User: The target is protein-glutamate methylesterase from Pseudomonas, and the binder is a 63-residue minibinder.
Target sequence: MSSINNIVVITSPLPGLRALCQLASTFPSRLETCVVVMLRVATDSPVEALVTLMGRYTFLPVKVCTPGELLVAGCVYLTPPGYQVTIEPKGMIRLKRLDSARHEHASADELFTSAAKVFGPRTIGAVLSASGRDGVEGLRAIKGAGGICIVEDQRQAISSTTAIHELSACNPNYCVPVKEMGLLLAQLTTQH
Starting binder: MVKILKLTRKEAEKILRKYDKGLRLLERRNKNGRTIEIYENSKGDIFIAIYKGDKAKLIIIEA

Predicted complex (target, then binder):
């Protein structure tokens, strides 16, 4: 298995699950990058069912991240609930179990920042259906590393205007509706 | 809107019967003692039932 050239990291809260499936439906049948999706859900959420659902919207393989796994192009990975996922050199997945007694929550900022450190300008970060600040610092890290920041155009969404303002402060490279995002990702990750 | 409910199998089946008119089974998978079923109603709502023994989880995704 060779290392990947680019990485796409995506975060969405649970209410954005339909938007995430719509995004998956826009992926081309061949994608020259891997996609890591952090869907914010409760720790006991049935991740296998979420994989099955997303698999109905795309021809790309959809699977759950496993520890020590090397990311492969053309695959969609879901982060397992109850864990913090970080990206390590060569696109290796690291998982850290979250302690709910200490109020630990998965952080898109940590995922995005780790990807930016490893892939630099070849990192693409996307935030869908934003409802808060998570992802803001991660997008800054990606942009600072020369990567590309994408935010869902939510002008017709039910999301908080506060979240939209905080994400706009990152000066994202792209603000597009979900229906356009899959082809954008394919264009941004195609090398030739 | 998206909801994830933790239920007994019987409770999940009762909820699905409330939507029964127009529910279409899109997919059923059986693996490792777990059954995943995906349904759609005429409004485009998606229902995912996950059964393991007498326990269930139900994901409801409204159009």
């Amino acid at each position: 298995m060779s290392s990947i050239n680019n990485i796409v990291v995506i975060t969405s809260p649970l209410p954005g699950l339909r938007a995430l499936c719509q995004l998956a439906s826009t992926f081309p049948s061949r994608l020259e990058t891997c996609v890591v999706v952090m869907l914010r859900v409760a720790t006991d959420s049935p991740v296998e069912a979420l994989v099955t659902l997303m698999g109905r919207y795309t021809f790309l393989p959809v699977k759950v991240c496993t520890p020590g796994e090397l990311l492969v192009a053309g695959c969609v990975y879901l982060t397992p609930p109850g864990y913090q996922v970080t990206i390590e050199p060569k696109g290796m997945i690291r998982l850290k179990r979250l302690d709910s007694a200490r109020h630990e929550h998965a952080s898109a900022d940590e995922l995005f920042t780790s990807a930016a450190k490893v892939f630099g300008p070849r990192t693409i970060g996307a935030v869908l259906s934003a409802s808060g600040r998570d992802g803001v610092e991660g997008l800054r890290a990606i942009k600072g590393a020369g990567g590309i920041c994408i935010v869902e155009d939510q002008r017709q969404a039910i999301s908080s205007t506060t979240a939209i303002h905080e994400l706009s402060a990152c000066n994202p490279n792209y603000c597009v509706p979900v229906k356009e995002m899959g082809l954008l990702l394919a264009q941004l990750t195609t090398q030739h | 809107m998206v909801k994830i409910l933790k239920l007994t199998r019987k409770e999940a089946e009762k909820i699905l019967r409330k939507y029964d008119k127009g529910l279409r089974l899109l997919e059923r998978r059986n693996k490792n003692g777990r059954t995943i079923e995906i349904y759609e109603n005429s409004k485009g709502d998606i229902f995912i039932a996950i059964y393991k023994g007498d326990k269930a989880k139900l994901i409801i995704i409204e159009a």
Every structure here is computed, and each effect on binding comes from a computed interface score, not from an experiment. The first round is I61P. Ile61 of the binder sits on strand 5, against Leu17 and Arg18 in a target helix, and its backbone hydrogen-bonds to Arg18. Is the I61P variant predicted to retain less affinity for the target than the running best, which is still the starting design?

Model: Yes, it is predicted to retain far less, so Ile61 stays. The model gives no dependable placement for Pro61, so no new contacts can be read. Proline often disrupts strands and lacks the backbone N-H other residues have, which probably costs this edge strongly.

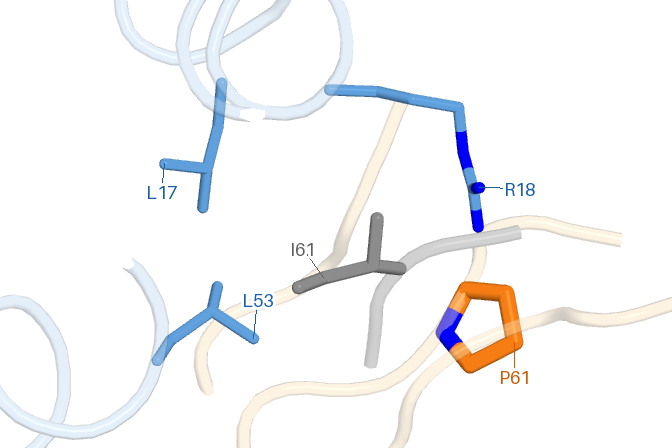
Close-up of I61P, modelled onto the earlier design's pose, with the old side chain in gray, the new one in orange and target residues Leu17, Arg18 and Leu53 in blue. Each close-up shows one of several predicted models, with close polar atoms joined by dashes; the text counts only contacts that most of the models share.

User: The next round is I61S, at the same position and with the same contacts at stake. Tell me whether it leaves the binder with better or worse predicted binding than the running best.

Model: Worse, by a large margin, and the starting design remains the running best. Ser61 has no trustworthy modelled contacts. Serine is small and polar, so it likely gives up the greasy surface that isoleucine offers Leu17.

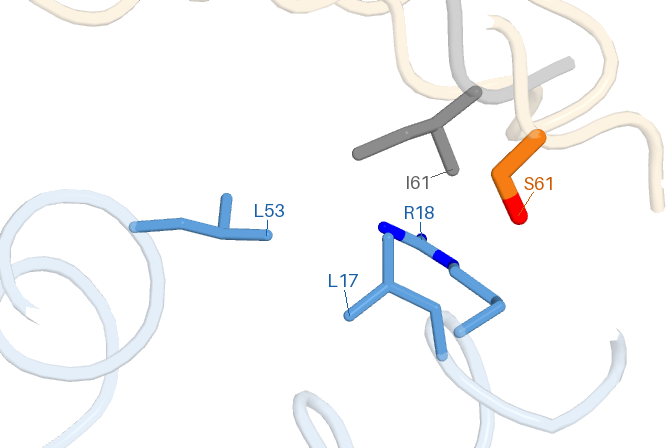
Close-up of I61S with target residues Leu17, Arg18 and Leu53.

User: Now three substitutions together: K6E + R29A + I38N. Lys6, on strand 1, forms a salt bridge with Asp44 in a target loop. Arg29, on strand 2, and Ile38, on strand 3, both rest against Thr52 in a target helix. How would you characterise the predicted impact on the bound state?

Model: The bound state is predicted to be strongly destabilised, and none of the three is kept. No reliable contacts emerge for the new residues. Glu6 would put a negative charge near the negative Asp44, a plausible source of trouble, but the round cannot separate that from the other two changes.

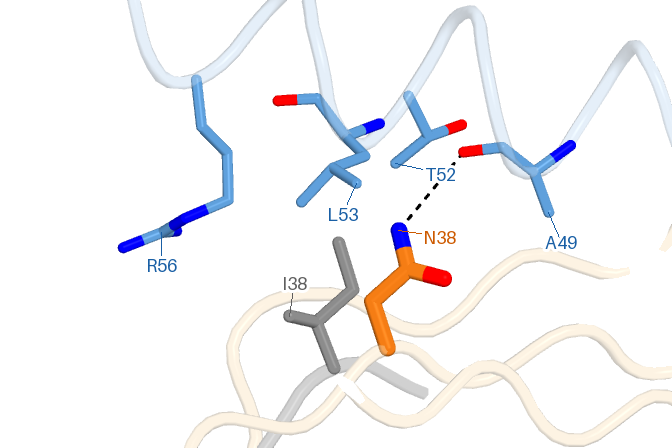
Close-up of I38N with target residues Ala49, Thr52, Leu53 and Arg56.

User: Suppose V2L + K6D + K57F were present. Val2, on strand 1, touches Leu14, Pro15 and Leu17. Lys6 pairs with Asp44. Lys57, on strand 5, has its side chain hydrogen-bonded to the backbone of Asp44 and also lies against Pro46. Would this be predicted to become a poorer binder of the target?

Model: Yes, a much poorer one, so all three positions revert. The model is too unsure of the new side chains to assign them contacts. K6D again sets negative against negative, which may contribute, but nothing here isolates it from the changes at 2 and 57.

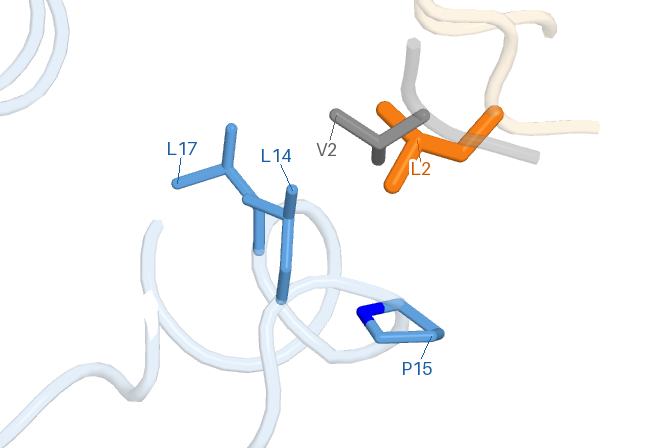
Close-up of V2L with target residues Leu14, Pro15 and Leu17.

User: Next comes V2K + R34K + E62Q. Val2 has the hydrophobic contacts just described, Arg34 on strand 3 has no steady contact with the target, and Glu62, in a loop, hydrogen-bonds to Arg18 through its backbone. Does this variant retain less predicted affinity than the running best?

Model: Yes, far less by prediction, and the running best is unchanged. No new contact can be stated with confidence. A charged lysine beside Leu14, Pro15 and Leu17 looks like a poor match, though the blame cannot be assigned to it alone.

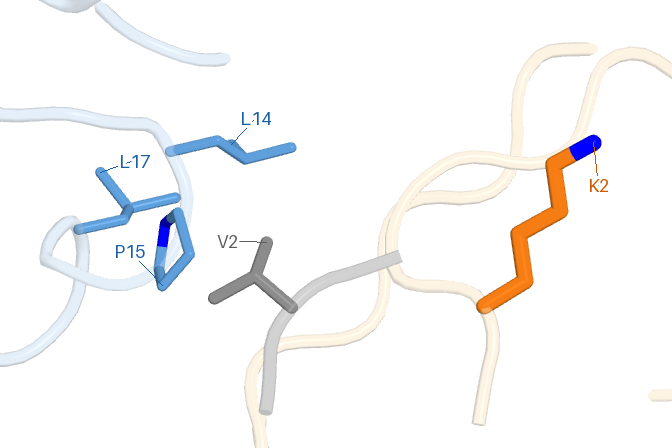
Close-up of V2K, modelled onto the earlier design's pose, with target residues Leu14, Pro15 and Leu17.

User: A single substitution now, L7I. Leu7 is on strand 1 and makes no steady contact with the target. Does it leave the binder with better or worse predicted binding than the running best?

Model: Worse, so Leu7 stays. Ile7 has no clear modelled contacts either, and the contacts do not explain the result. An effect on the binder's own fold is possible, but nothing in the modelled interface can show it.

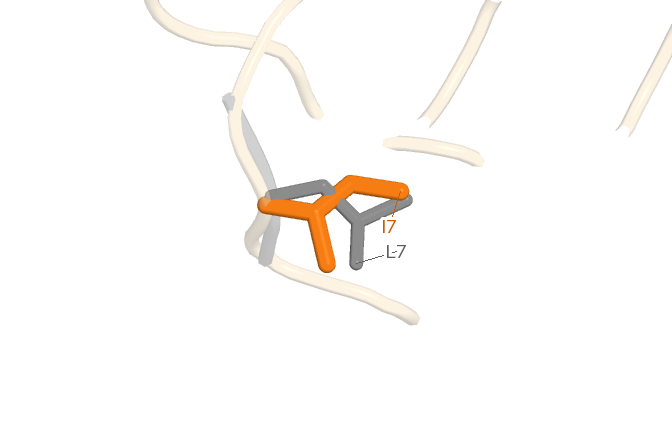
Close-up of L7I, modelled onto the earlier design's pose, with no target residue near enough to be drawn.

User: Back to position 61 with I61W. Ile61 still has Leu17 and Arg18 beside it, plus its backbone hydrogen bond to Arg18. What is the predicted impact on the bound state?

Model: The bound state is predicted to be destabilised, and Ile61 is retained. The new residue's placement is too uncertain to describe. Tryptophan is hydrophobic but much larger than isoleucine, so size is the likelier problem.

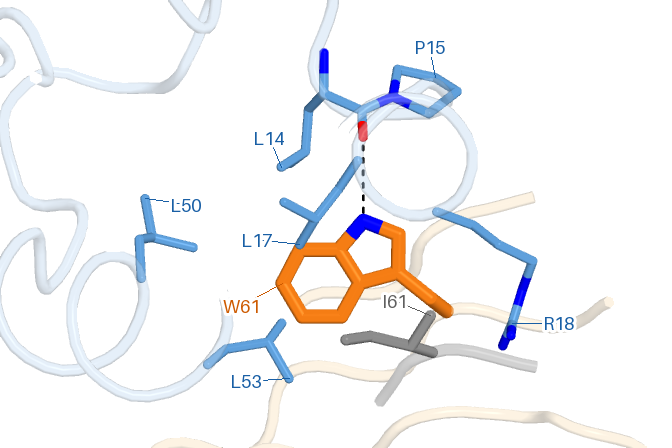
Close-up of I61W with target residues Leu14, Pro15, Leu17, Arg18, Leu50 and Leu53.

User: Suppose V2F were present, by itself. Val2 touches Leu14, Pro15 and Leu17. Would the design be expected to become a poorer binder?

Model: Yes, a poorer one by prediction, and Val2 remains. Phe2 gets no firm set of contacts. Since phenylalanine keeps the hydrophobic character, its extra bulk is a reasonable suspect.

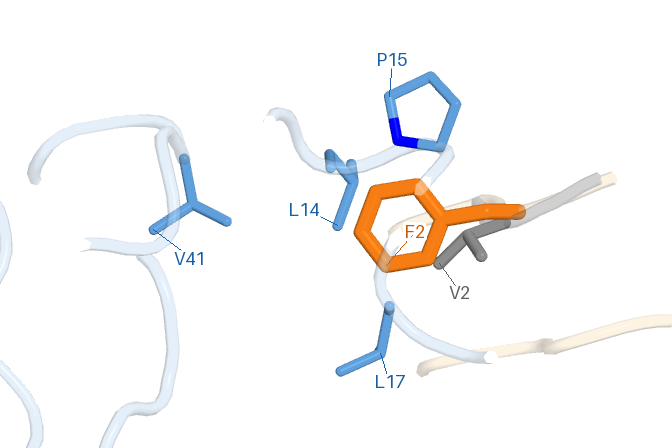
Close-up of V2F, modelled onto the earlier design's pose, with target residues Leu14, Pro15, Leu17 and Val41.

User: K6Y also comes alone. Lys6 has its salt bridge with Asp44. Is the variant predicted to hold less affinity for the target than the running best?

Model: Yes, it is predicted to hold less, so Lys6 stays. The model does not settle on contacts for Tyr6. Tyrosine is normally uncharged, so it cannot replace the salt bridge, which probably explains at least part of the loss.

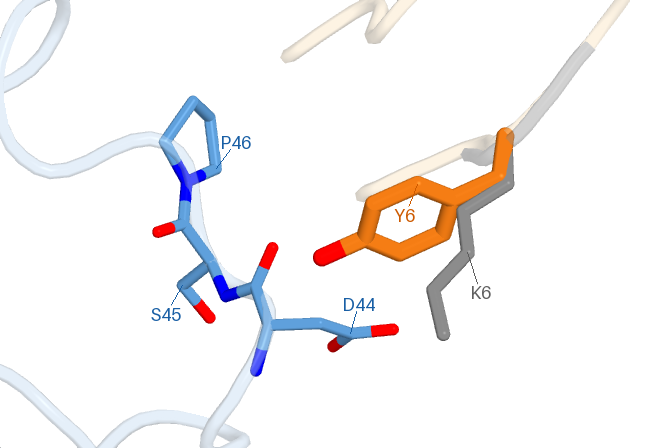
Close-up of K6Y, modelled onto the earlier design's pose, with target residues Asp44, Ser45 and Pro46.

User: The same change now appears in company: K6Y + E27D + I36Q. Glu27, on strand 2, forms a salt bridge with Arg56 in a target helix, and Ile36, on strand 3, lies against Glu48 and Ala49. Better or worse predicted binding than the running best?

Model: Worse, and nothing is carried forward. The new contacts cannot be read reliably. K6Y is already predicted to hurt alone, so this round says little about E27D or I36Q, although a polar glutamine is a doubtful partner for Ala49.

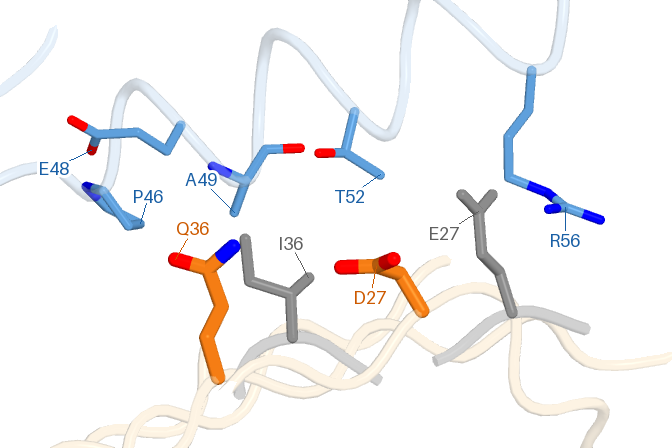
Close-up of I36Q and E27D with target residues Pro46, Glu48, Ala49, Thr52 and Arg56.

User: Another trio is K6R + L26D + E27R. Lys6 pairs with Asp44, Leu26 on strand 2 touches Arg56 and hydrogen-bonds to it through its backbone, and Glu27 forms its salt bridge with the same arginine. How is the bound state predicted to respond?

Model: It is predicted to be destabilised, and the starting residues stay. No confident contacts are available for the replacements. E27R sets positive against the positive Arg56, a likely clash of charge, but its share is not isolated. K6R keeps its positive charge, so it is not clearly at fault.

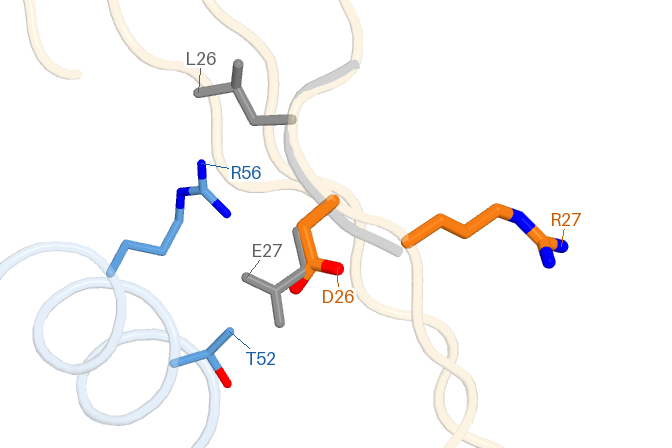
Close-up of L26D and E27R, modelled onto the earlier design's pose, with target residues Thr52 and Arg56.

User: Suppose I48V were present. Ile48, on strand 4, rests against Leu53 in a target helix. Would this be predicted to become a poorer binder?

Model: No, a much better one, and I48V is carried forward in the new running best. Val48 touches Ala49 as well as Leu53. Elsewhere, Ile36 picks up Thr52 and Ile59 picks up Leu50. Valine is slightly smaller yet still hydrophobic, which may let this surface settle more closely.

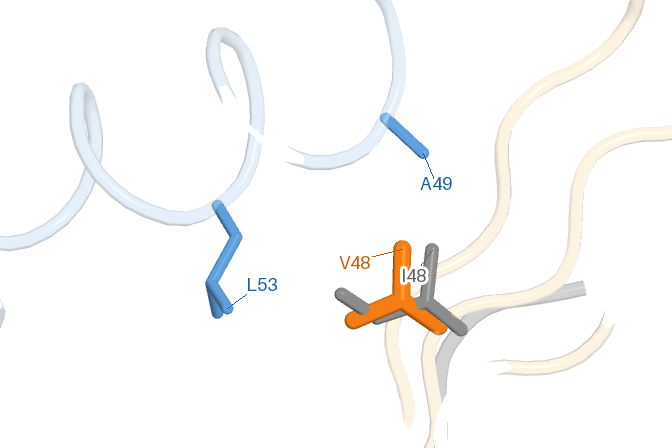
Close-up of I48V with target residues Ala49 and Leu53.

User: With Val48 in place, the next round is E27Q + R29L + E62K. Glu27 contacts Arg56 and forms a salt bridge with it, while Arg29 has only a faint contact with Thr52 and Glu62 only a faint one with Arg18. Does the variant retain less predicted affinity than the running best?

Model: Yes, far less by prediction, so all three are dropped. The new side chains have no dependable placement. Glutamine is neutral and cannot keep the salt bridge with Arg56, and E62K brings a positive charge near the positive Arg18. Either could matter, and the round does not say which does.

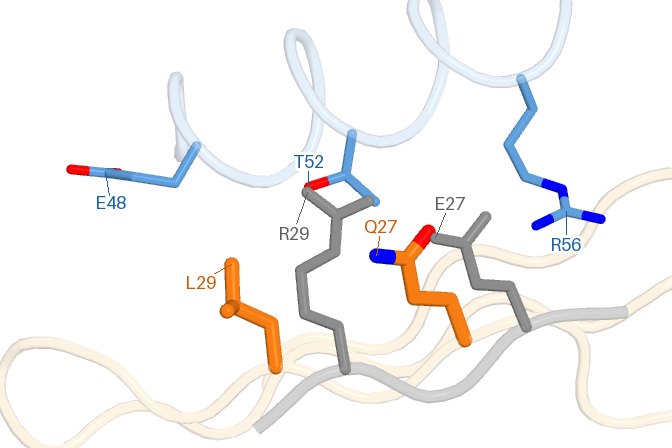
Close-up of E27Q and R29L with target residues Glu48, Thr52 and Arg56.

User: Now V2A + L7I + D54E. Val2 touches Leu14, Pro15 and Leu17, while Leu7 and Asp54, the latter in a loop, have no steady target contact. Is predicted binding better or worse than the running best?

Model: Worse, and the running best keeps only I48V. Ala2 still reaches Leu14 and Leu17 but loses Pro15, as expected of a smaller side chain. Lys6 gains contact with Asp44 and Ile61 with Leu53, while Val48 loses Ala49. Residues 7 and 54 still touch nothing steadily. L7I was also predicted to hurt alone, so V2A cannot take all the blame.

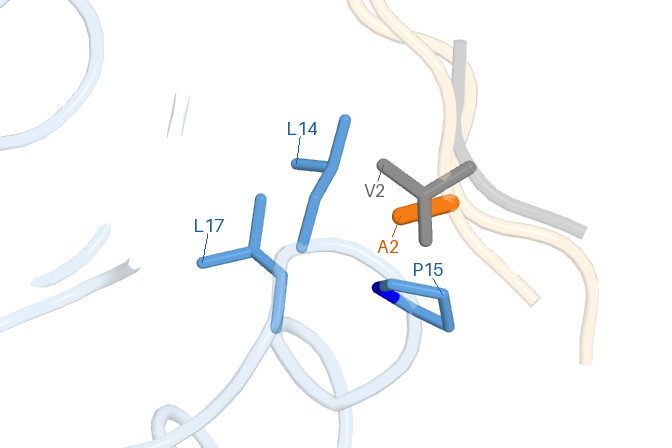
Close-up of V2A with target residues Leu14, Pro15 and Leu17.

User: Position 61 returns with I61V. Ile61 touches Leu17 and Arg18 and has its backbone hydrogen bond to Arg18. What is the predicted impact on the bound state?

Model: The bound state is predicted to be essentially unaltered, so Ile61 stays. Val61 keeps the backbone hydrogen bond and the contact with Arg18 but loses Leu17, and Ile36 loses Ala49. Valine is close to isoleucine in size and greasiness, which probably explains why so little changes.

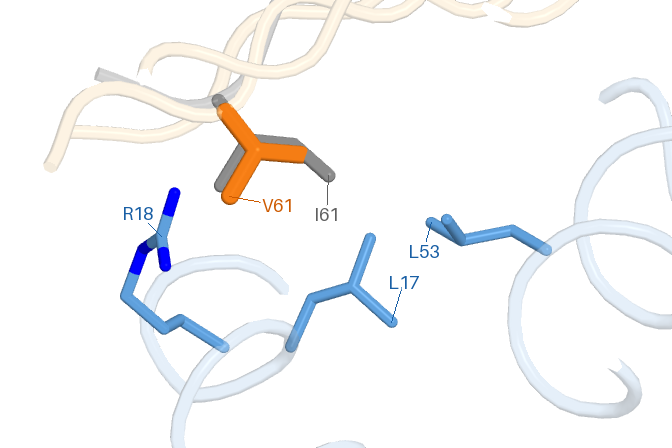
Close-up of I61V with target residues Leu17, Arg18 and Leu53.

User: Suppose R29K + I50A + K57W were present. Arg29 only grazes Thr52. Ile50, on strand 4, lies against Pro46 and Ala49. Lys57 hydrogen-bonds through its side chain to the backbone of Asp44 and touches Pro46. Would the binder be predicted to become a poorer one?

Model: No, a better one, and all three join I48V in the running best. Trp57 keeps Pro46 but gives up the hydrogen bond, Ala50 has only a slight contact with Ala49, and Lys29 still grazes Thr52. Ile61 gains Leu53, while Arg34 loses a salt bridge with Glu48, Val48 loses Ala49 and Ile59 loses Pro46. The broad aromatic face of tryptophan may suit Pro46, but the gain belongs to the trio.

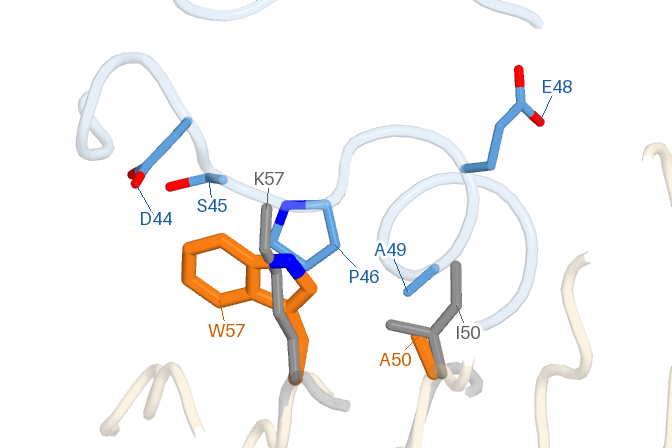
Close-up of K57W and I50A with target residues Asp44, Ser45, Pro46, Glu48 and Ala49.

User: Which design is the overall best?

Model: The one carrying I48V + R29K + I50A + K57W, predicted to bind far better than the starting design.
Final binder: MVKILKLTRKEAEKILRKYDKGLRLLERKNKNGRTIEIYENSKGDIFVAAYKGDKAWLIIIEA

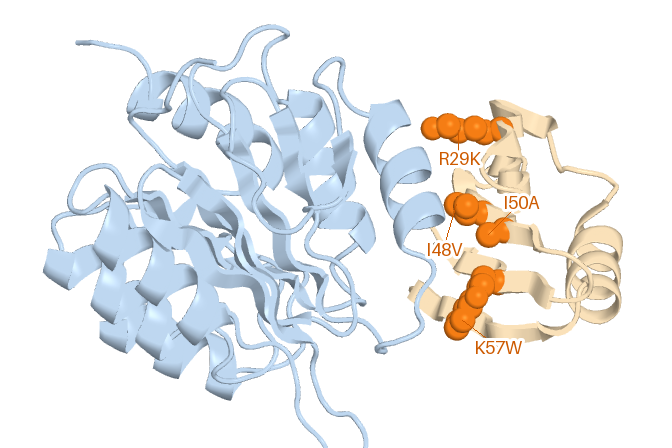
The whole final complex, with the target in pale blue, the binder in pale orange and the side chains that differ from the start as orange spheres.

User: What does this target want from a binder?

Model: The predictions favor a hydrophobic strand surface framed by well-placed charges. At position 61, they favor a mid-sized aliphatic residue: isoleucine and valine score about alike, while proline, serine and tryptophan all lose. Position 2 suits valine, near Leu14, Pro15 and Leu17. Phenylalanine loses there alone, and leucine, lysine and alanine lose only in combinations. At 48, valine is clearly favored over isoleucine beside Leu53.

Charge matters at the edges. Lysine at 6 faces Asp44, and losing its charge to tyrosine is predicted to hurt. Acidic replacements and arginine also lose there, but always alongside other changes. Glutamate at 27 matches Arg56, and every round that replaces it loses, though never on its own. Backbone hydrogen bonds from Gly44, Ile61 and Glu62 to Arg18, and from Leu26 to Arg56, are worth preserving.

Ile36 and Ile38 add hydrophobic contact around Ala49 and Thr52, and their polar replacements appear only in losing groups. Tryptophan at 57, alanine at 50 and lysine at 29 are favored as a set. Phenylalanine at 57 falls in a losing trio, so an aromatic there is not a proven gain by itself. Finally, avoid assuming that a residue without target contacts is free to change: L7I is predicted to weaken binding, and the contacts do not say why.